# Side-chain requirements of a minibinder against a BppU N-terminal domain-containing protein

The target is a BppU N-terminal domain-containing protein from an unclassified Eggerthella.

Target sequence: MIDYALRLGVDKPIQNRAVTLRKGEKGNARLTMHVYQAAEELDLTLYDVALCVMPHGYELQCSVLNGEVVYEVEETLTAIEGDCRAYLRLSYDETDVIATQAFDIEVMEGIA

Starting minibinder sequence: SPSSRRRPIRAYVPPDPELLAELRAIGGEVRPEDPETVRIDLDTAEEGAAAVALAYEWNRRNQ

Computed backbone of the complex, before any changes:
Amino acid sequence: MIDYALRLGVDKPIQNRAVTLRKGEKGNARLTMHVYQAAEELDLTLYDVALCVMPHGYELQCSVLNGEVVYEVEETLTAIEGDCRAYLRLSYDETDVIATQAFDIEVMEGIA
Amino acid sequence: SPSSRRRPIRAYVPPDPELLAELRAIGGEVRPEDPETVRIDLDTAEEGAAAVALAYEWNRRNQ
């Protein structure tokens, strides 16, 4: 299990390394994401959190565990090889939406 | 709504009848969004991967 630790700002960008995955990869990687606002970790208690992926236009429900946003990498994220960008969307209600900075995901060719 | 089952995967696709029929066939629940976009709700990673691949291929054909 590979864990990608990311720090994602809602107001100021934080530098992260790219996430590198293989096409079709599942059950091997996890994204563990910390959300920051005004240089402090944001309290996630009230938020529904989704990982939004561009340009393919889909959202993946994440878990919030011990103040961390967790997404276990599965086939939806790794279905198409190539570069994409992702960000977290935090929803308090239908009208209150906060988005984090985006980060890069590279989905490499799978094992032949 | 709190009483509705929330499905963990959402795909946003054009309202093309053939694409929507394929997405329904793999188990996607079609939800209105706006005139140019339909939301497809899905439960499993296998459904999600299939949906993303179908939408990607549709976009290639309709560039």

All structures and outcomes here are computed rather than measured, with each effect inferred by comparing predicted interfaces.

## Helix 2 and the N-terminal loop

What Ala45→Arg does is sharply reduce predicted binding relative to the starting design. In helix 2 of the binder, Ala45 rests against the target's Glu74, and its backbone forms a hydrogen bond with the target's Thr76. Arginine might seem a natural partner for the glutamate, but the variant has no reliably predicted bound arrangement. A backbone hydrogen bond requires close approach, which a long side chain may obstruct.

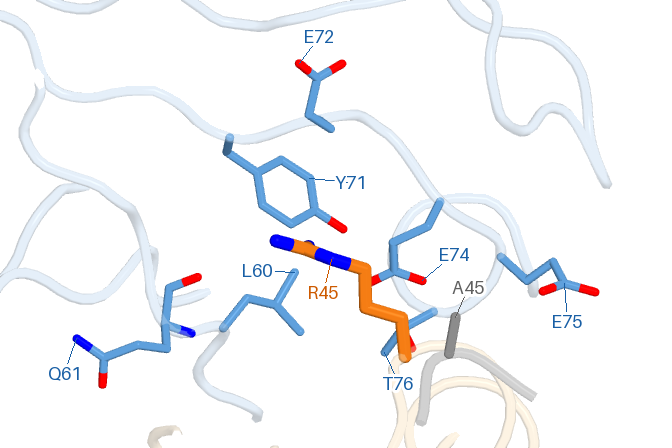
Ala45→Arg laid onto the earlier pose near target Glu74, Glu75 and Thr76, with the old side chain in gray, the new one in orange and target residues in blue. Only one of the repeated predictions is pictured each time, with dashes for its possible hydrogen bonds; the discussion ignores those that don't recur across predictions.

Computed comparison places Gly48→Phe far below the starting design. The binder's Gly48, a turn further along helix 2, only grazes the target's Thr76. Such slight contact could suggest a cavity waiting to be filled, yet with phenylalanine the complex cannot be modelled with confidence. The likelier reading is that the helix lies too near the target here to admit a ring.

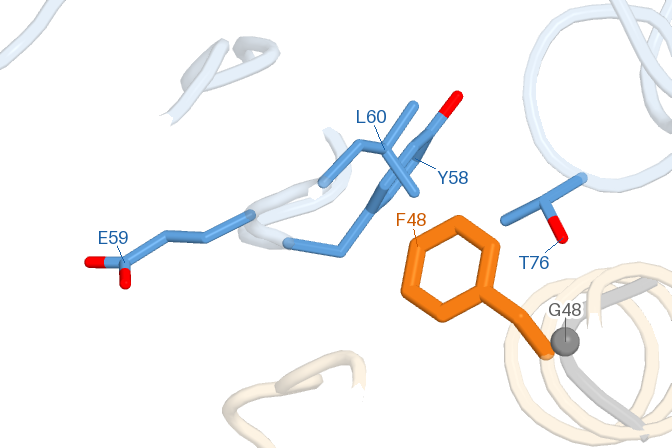
Gly48→Phe superimposed on the earlier pose, with target Tyr58, Leu60 and Thr76.

If Val52→Ala is made, the starting design is expected to remain much the better binder. Val52 of helix 2 sits against the target's Tyr58, Ala79 and Ile80, a largely hydrophobic patch spanning a strand and a loop. The alanine variant yields no dependable complex. Trimming the branched side chain presumably leaves this patch poorly covered, a loss that alanine's greater helix propensity does not offset.

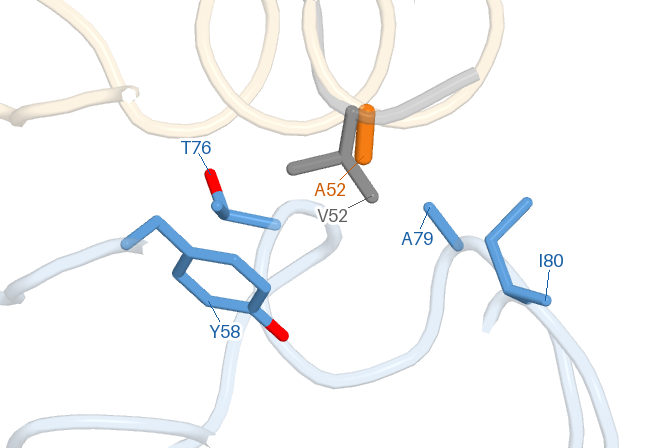
Val52→Ala placed on the earlier pose, with target Tyr58, Ala79 and Ile80.

The predicted effect of Arg6→Met is a large loss of binding. From the binder's N-terminal loop, Arg6 forms a salt bridge with the target's Asp48 and a hydrogen bond with its Gln61, although it also lies near the like-charged Arg89. Methionine retains much of the length but lacks the charge and the hydrogen-bond donors, and the variant's placement is uncertain. The polar contacts appear to be worth more than any relief from repulsion.

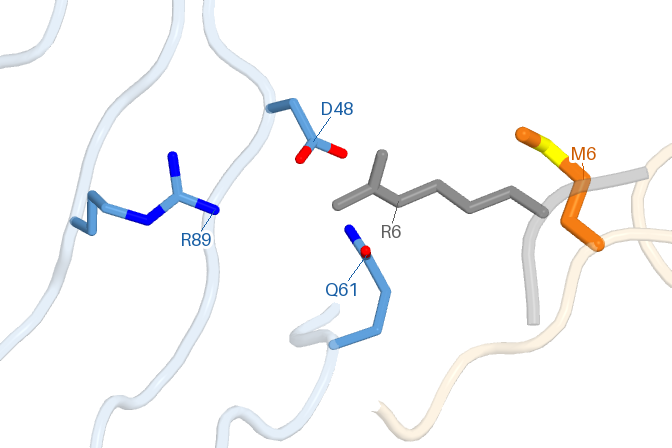
Arg6→Met overlaid on the earlier pose, with target Asp48, Gln61 and Arg89.

## The later turns of helix 2

Modelling puts Ala53→Arg above the starting design. The binder's Ala53 hardly reaches the target's Ile80, whereas arginine lies along Ala79 and Ile80 and donates a hydrogen bond to the Ala79 backbone. This suits a side chain with a hydrocarbon stem and a polar tip.

Elsewhere, the binder's Ala45 gains contact with the target's Glu75, its Ala49 gains a backbone hydrogen bond to Thr76, and its Arg10 is no longer close to Arg89. The benefit may therefore include better seating of the whole helix. This variant becomes the best design so far, and Arg53 is carried forward.

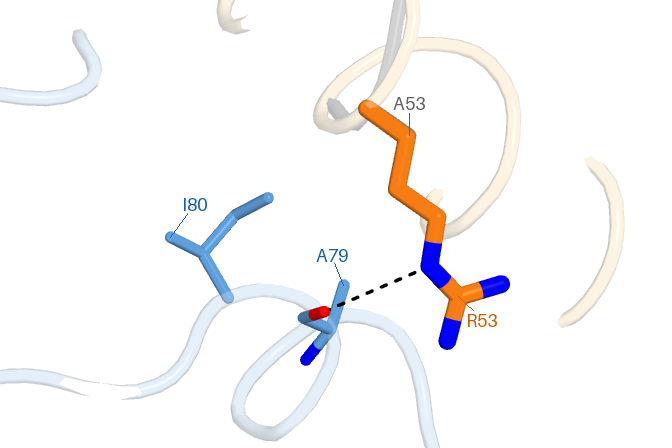
Ala53→Arg beside target Ala79 and Ile80.

With Arg53→Phe, the best design so far is predicted to stay well ahead. The target's Ala79 and Ile80 might be thought to welcome a hydrophobic ring, but no convincing bound structure emerges. Phenylalanine cannot reproduce the hydrogen bond to Ala79, and, perhaps more importantly, its broad, rigid ring cannot bend along the surface as arginine does.

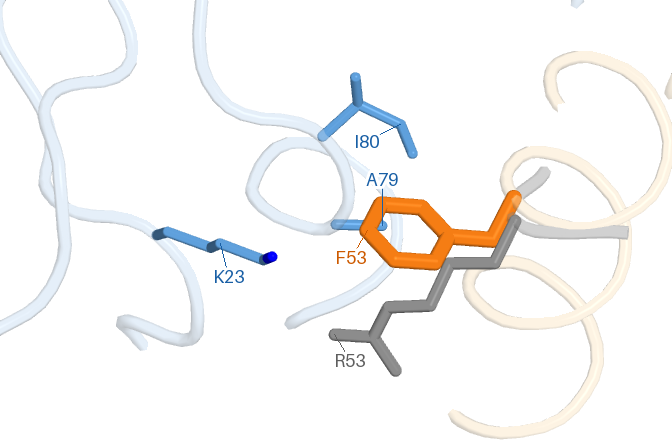
Arg53→Phe laid onto the earlier pose, with target Lys23, Ala79 and Ile80.

What Tyr56→Gln does in the prediction is greatly weaken binding. The binder's Tyr56, further along helix 2, lies against the target's His56 and Ile80. Glutamine is smaller and has no aromatic face, and its variant cannot be positioned reliably. The ring probably supplies a broad packing surface between these target loops that a flexible amide cannot replace.

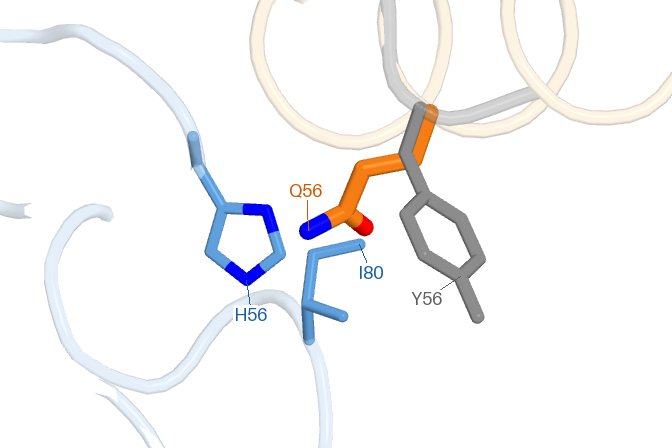
Tyr56→Gln superimposed on the earlier pose, with target His56 and Ile80.

## Strand 1 and the adjoining face of helix 2

The computed result for Ile9→Val is about level with the best design so far. Ile9, in strand 1 of the binder, contacts the target's Leu60. Valine preserves that contact and also meets the target's Thr76, while the binder's Ala45 loses touch with Glu75 and its Val52 with Ala79. Both side chains are hydrophobic and β-branched, well suited to a strand, which may explain the tolerance. Ile9 is retained.

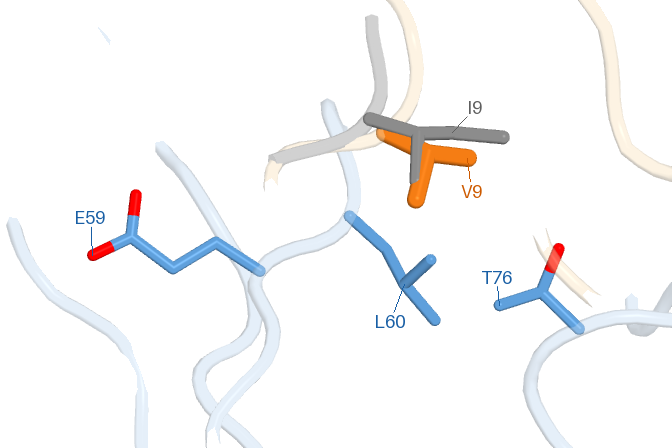
Ile9→Val with target Glu59, Leu60 and Thr76.

If Ala49→Val is introduced, the best design so far is expected to bind far better than the variant. Ala49 of helix 2 nestles against the target's Glu75 and forms a backbone hydrogen bond with its Thr76. Valine is only modestly larger, yet it leaves the binding mode unresolved. Its branch may crowd the target loop, and β-branched residues are also less comfortable in a helix.

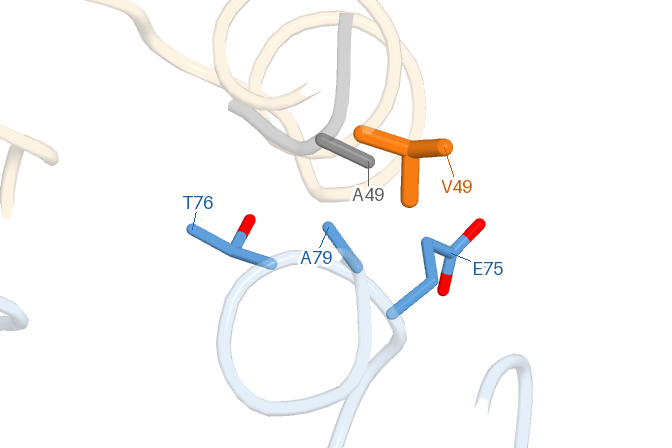
Ala49→Val placed on the earlier pose, with target Glu75, Thr76 and Ala79.

The modelled consequence of Tyr12→Arg is reduced binding. Tyr12 of strand 1 pairs its backbone with the target's Gly57, while its side chain lies against Glu59 and hydrogen-bonds to it. Arginine keeps the backbone pairing but settles against Gly57, forming no salt bridge with the glutamate.

Other contacts shift as well. The binder's Arg7 gains a salt bridge with the target's Glu74, and its Arg10 comes to rest on Glu59. However, the binder's Arg6 loses a salt bridge with Glu59 and its hydrogen bond to Gln61, and Pro8 loses its backbone pairing with Gln61. Tyrosine thus seems to help hold the strand and the preceding loop in place, and it is kept.

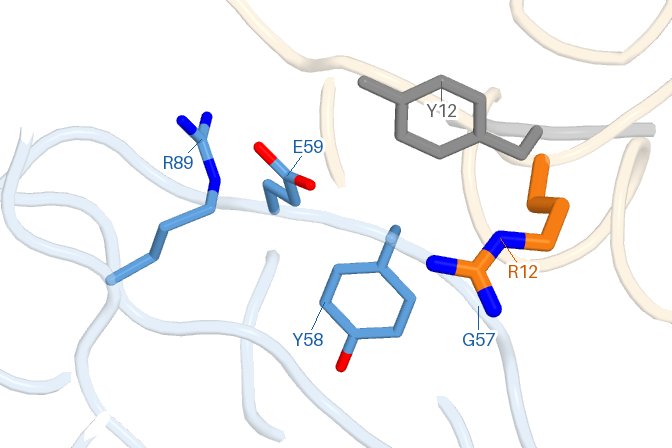
Tyr12→Arg with target Gly57, Tyr58, Glu59 and Arg89.

Prediction places Arg53→Lys roughly alongside the best design so far. Lysine still lies along the target's Ala79 and Ile80 but lacks the hydrogen bond to the Ala79 backbone, and the binder's Arg10 is again near the target's Arg89. That hydrogen bond therefore looks dispensable. What arginine and lysine share, and alanine and phenylalanine lack, is a long, flexible, positively charged side chain, although these variants do not separate shape from charge. Arg53 stays.

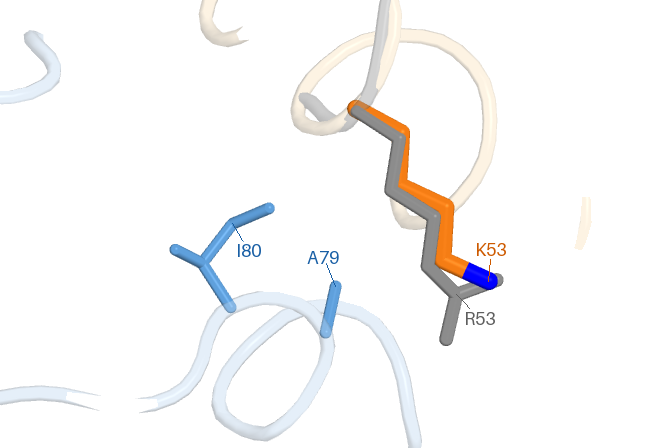
Arg53→Lys beside target Ala79 and Ile80.

With Ala11→Leu in place, the best design so far is predicted to be outperformed. Ala11, in strand 1 of the binder, makes only marginal contact with the target's Gly57 and Tyr58. Leucine reaches far enough to pack against Tyr58, plausibly burying more hydrophobic surface beside the paired strands. The gain comes even though the binder's Glu46 moves near the like-charged Glu75 of the target, its Ala45 loses contact with Glu75, and its Val52 loses contact with Ala79. The variant carrying Leu11 and Arg53 becomes the best design so far.

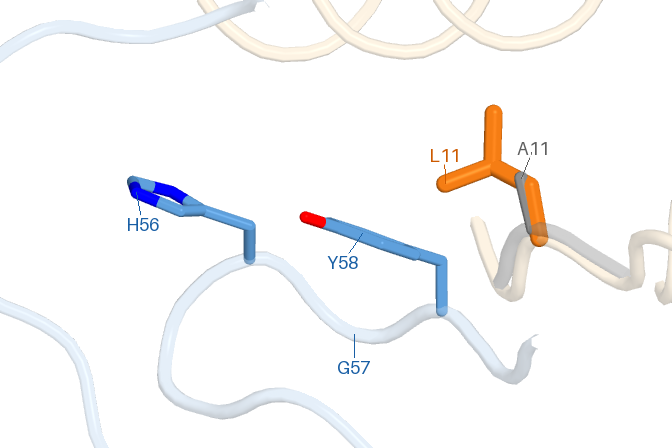
Ala11→Leu with target His56, Gly57 and Tyr58.

What Leu11→Trp does is cut predicted binding substantially. Tryptophan keeps the contact with the target's Tyr58, extends onto Gly57 and hydrogen-bonds to the backbone of His56, and the binder's Val52 regains Ala79. However, hydrogen bonds disappear elsewhere: from the binder's Tyr12 to Glu59, from its Ala49 backbone to Thr76, and from its Arg53 to the Ala79 backbone. The bulky indole apparently wins local contacts by disturbing the fit of both strand and helix, so Leu11 remains.

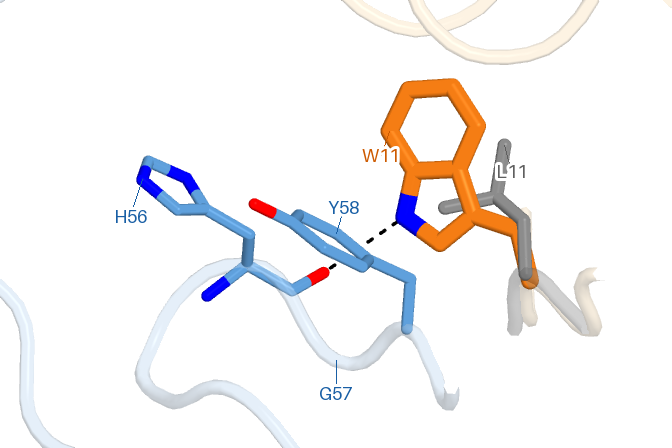
Leu11→Trp with target His56, Gly57 and Tyr58.

## The early turns of helix 2 and the neighbouring strand

In the computed comparison, Ala49→Arg falls far below the best design so far. The binder's Ala49 lies against the target's Glu75, so a salt bridge is conceivable, but the arginine variant gives no trustworthy complex. Since valine also fares badly here, the simplest inference is that anything larger than alanine hinders the close approach to the target's Thr76, whatever its charge.

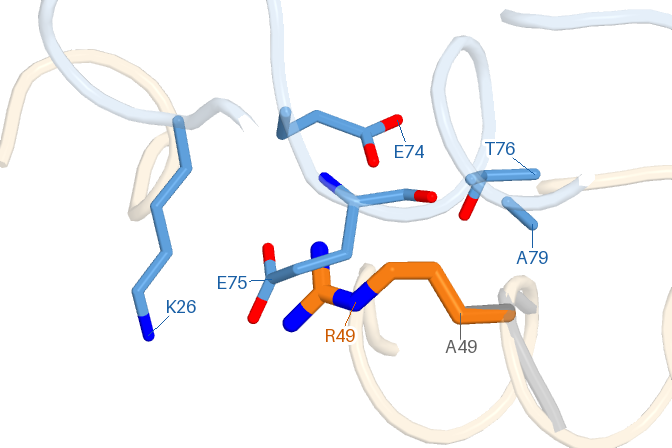
Ala49→Arg overlaid on the earlier pose, with target Glu74, Glu75, Thr76 and Ala79.

If Glu46→Gln is made, the variant is expected to roughly match the best design so far. Glu46 of the binder's helix 2 sits near the target's Glu75, an unfavorable pairing in principle. Glutamine removes the charge and merely brushes Glu75. The repulsion is probably weak, perhaps because solvent screens it, and Glu46 is left in place.

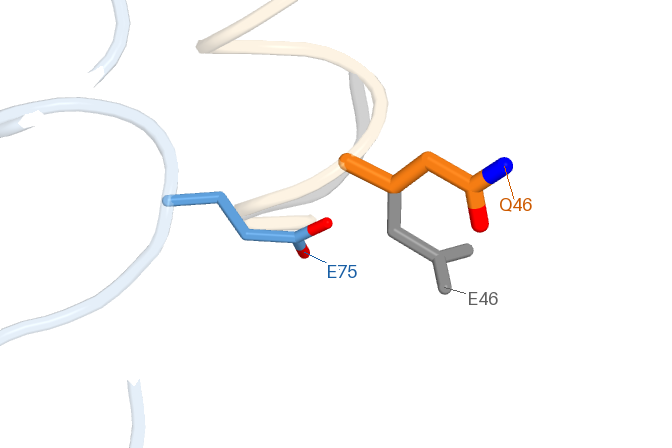
Glu46→Gln beside target Glu75.

The effect of Ile9→Val, now tested alongside Leu11, is to leave predicted binding essentially as it was. Valine again keeps the contact with the target's Leu60 and adds one with Thr76, this time without other changes at the interface. The extra contact evidently brings no net advantage, and the binder keeps Ile9.

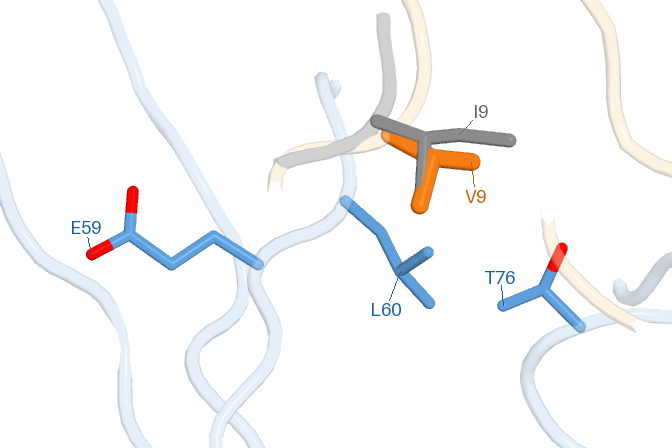
Ile9→Val with target Glu59, Leu60 and Thr76.

Modelling sets Gly48→Lys well beneath the best design so far. The binder's Gly48 only skims the target's Thr76, and with lysine there the binder finds no credible placement. A flexible, charged side chain thus fares as poorly as the rigid, hydrophobic phenylalanine, which points to lack of room as the common cause.

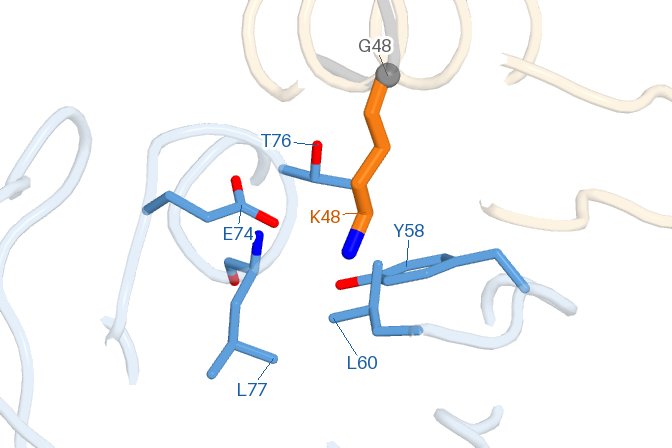
Gly48→Lys laid onto the earlier pose, with target Tyr58, Leu60, Glu74 and Thr76.

## The interface as a whole

The best design overall carries Ala11→Leu + Ala53→Arg. It is predicted to bind far better than the starting design, and its interface is modelled with confidence.

Final minibinder sequence: SPSSRRRPIRLYVPPDPELLAELRAIGGEVRPEDPETVRIDLDTAEEGAAAVRLAYEWNRRNQ

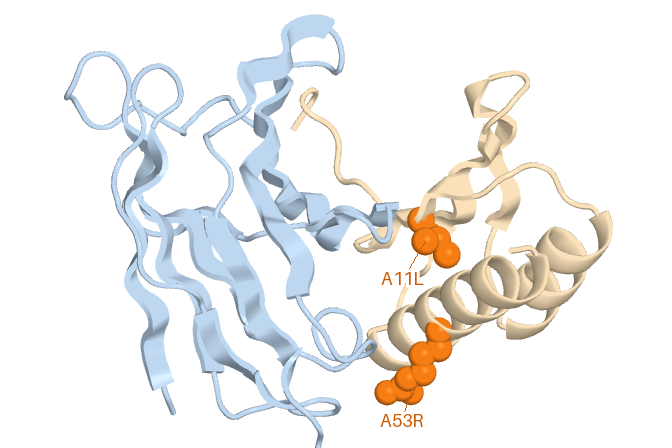
The final complex, with the target in pale blue, the binder in pale orange and the side chains that differ from the start as orange spheres.

The predictions favor a binder that pairs a strand with the target and lays a helix closely beside it. The backbones of binder Pro8, Arg10 and Tyr12 pair with target Gln61, Glu59 and Gly57, respectively. Along this stretch, the favored side chains are arginine at position 6 for the target's Asp48 and Glu59, isoleucine or valine at 9 for Leu60, and tyrosine at 12 for Glu59. Position 11 is best served by a medium-sized hydrophobic residue against Tyr58, with leucine ahead of both alanine and tryptophan.

On the helix, the predictions favor alanine at binder positions 45 and 49 and glycine at 48, facing the target's loop from Glu74 to Thr76, while position 46 accepts glutamate or glutamine. Further along, more bulk is favored around the target's Ile80: valine at 52, a long, flexible arginine or lysine at 53, and an aromatic tyrosine at 56.

The edits to avoid, on these predictions, are those that enlarge positions 45, 48 or 49, shrink 52 or 56, remove the charge at 6, or put a bulky ring at 11 or 53. A nearby target glutamate is not sufficient reason to introduce arginine, which is disfavored at binder positions 12, 45 and 49.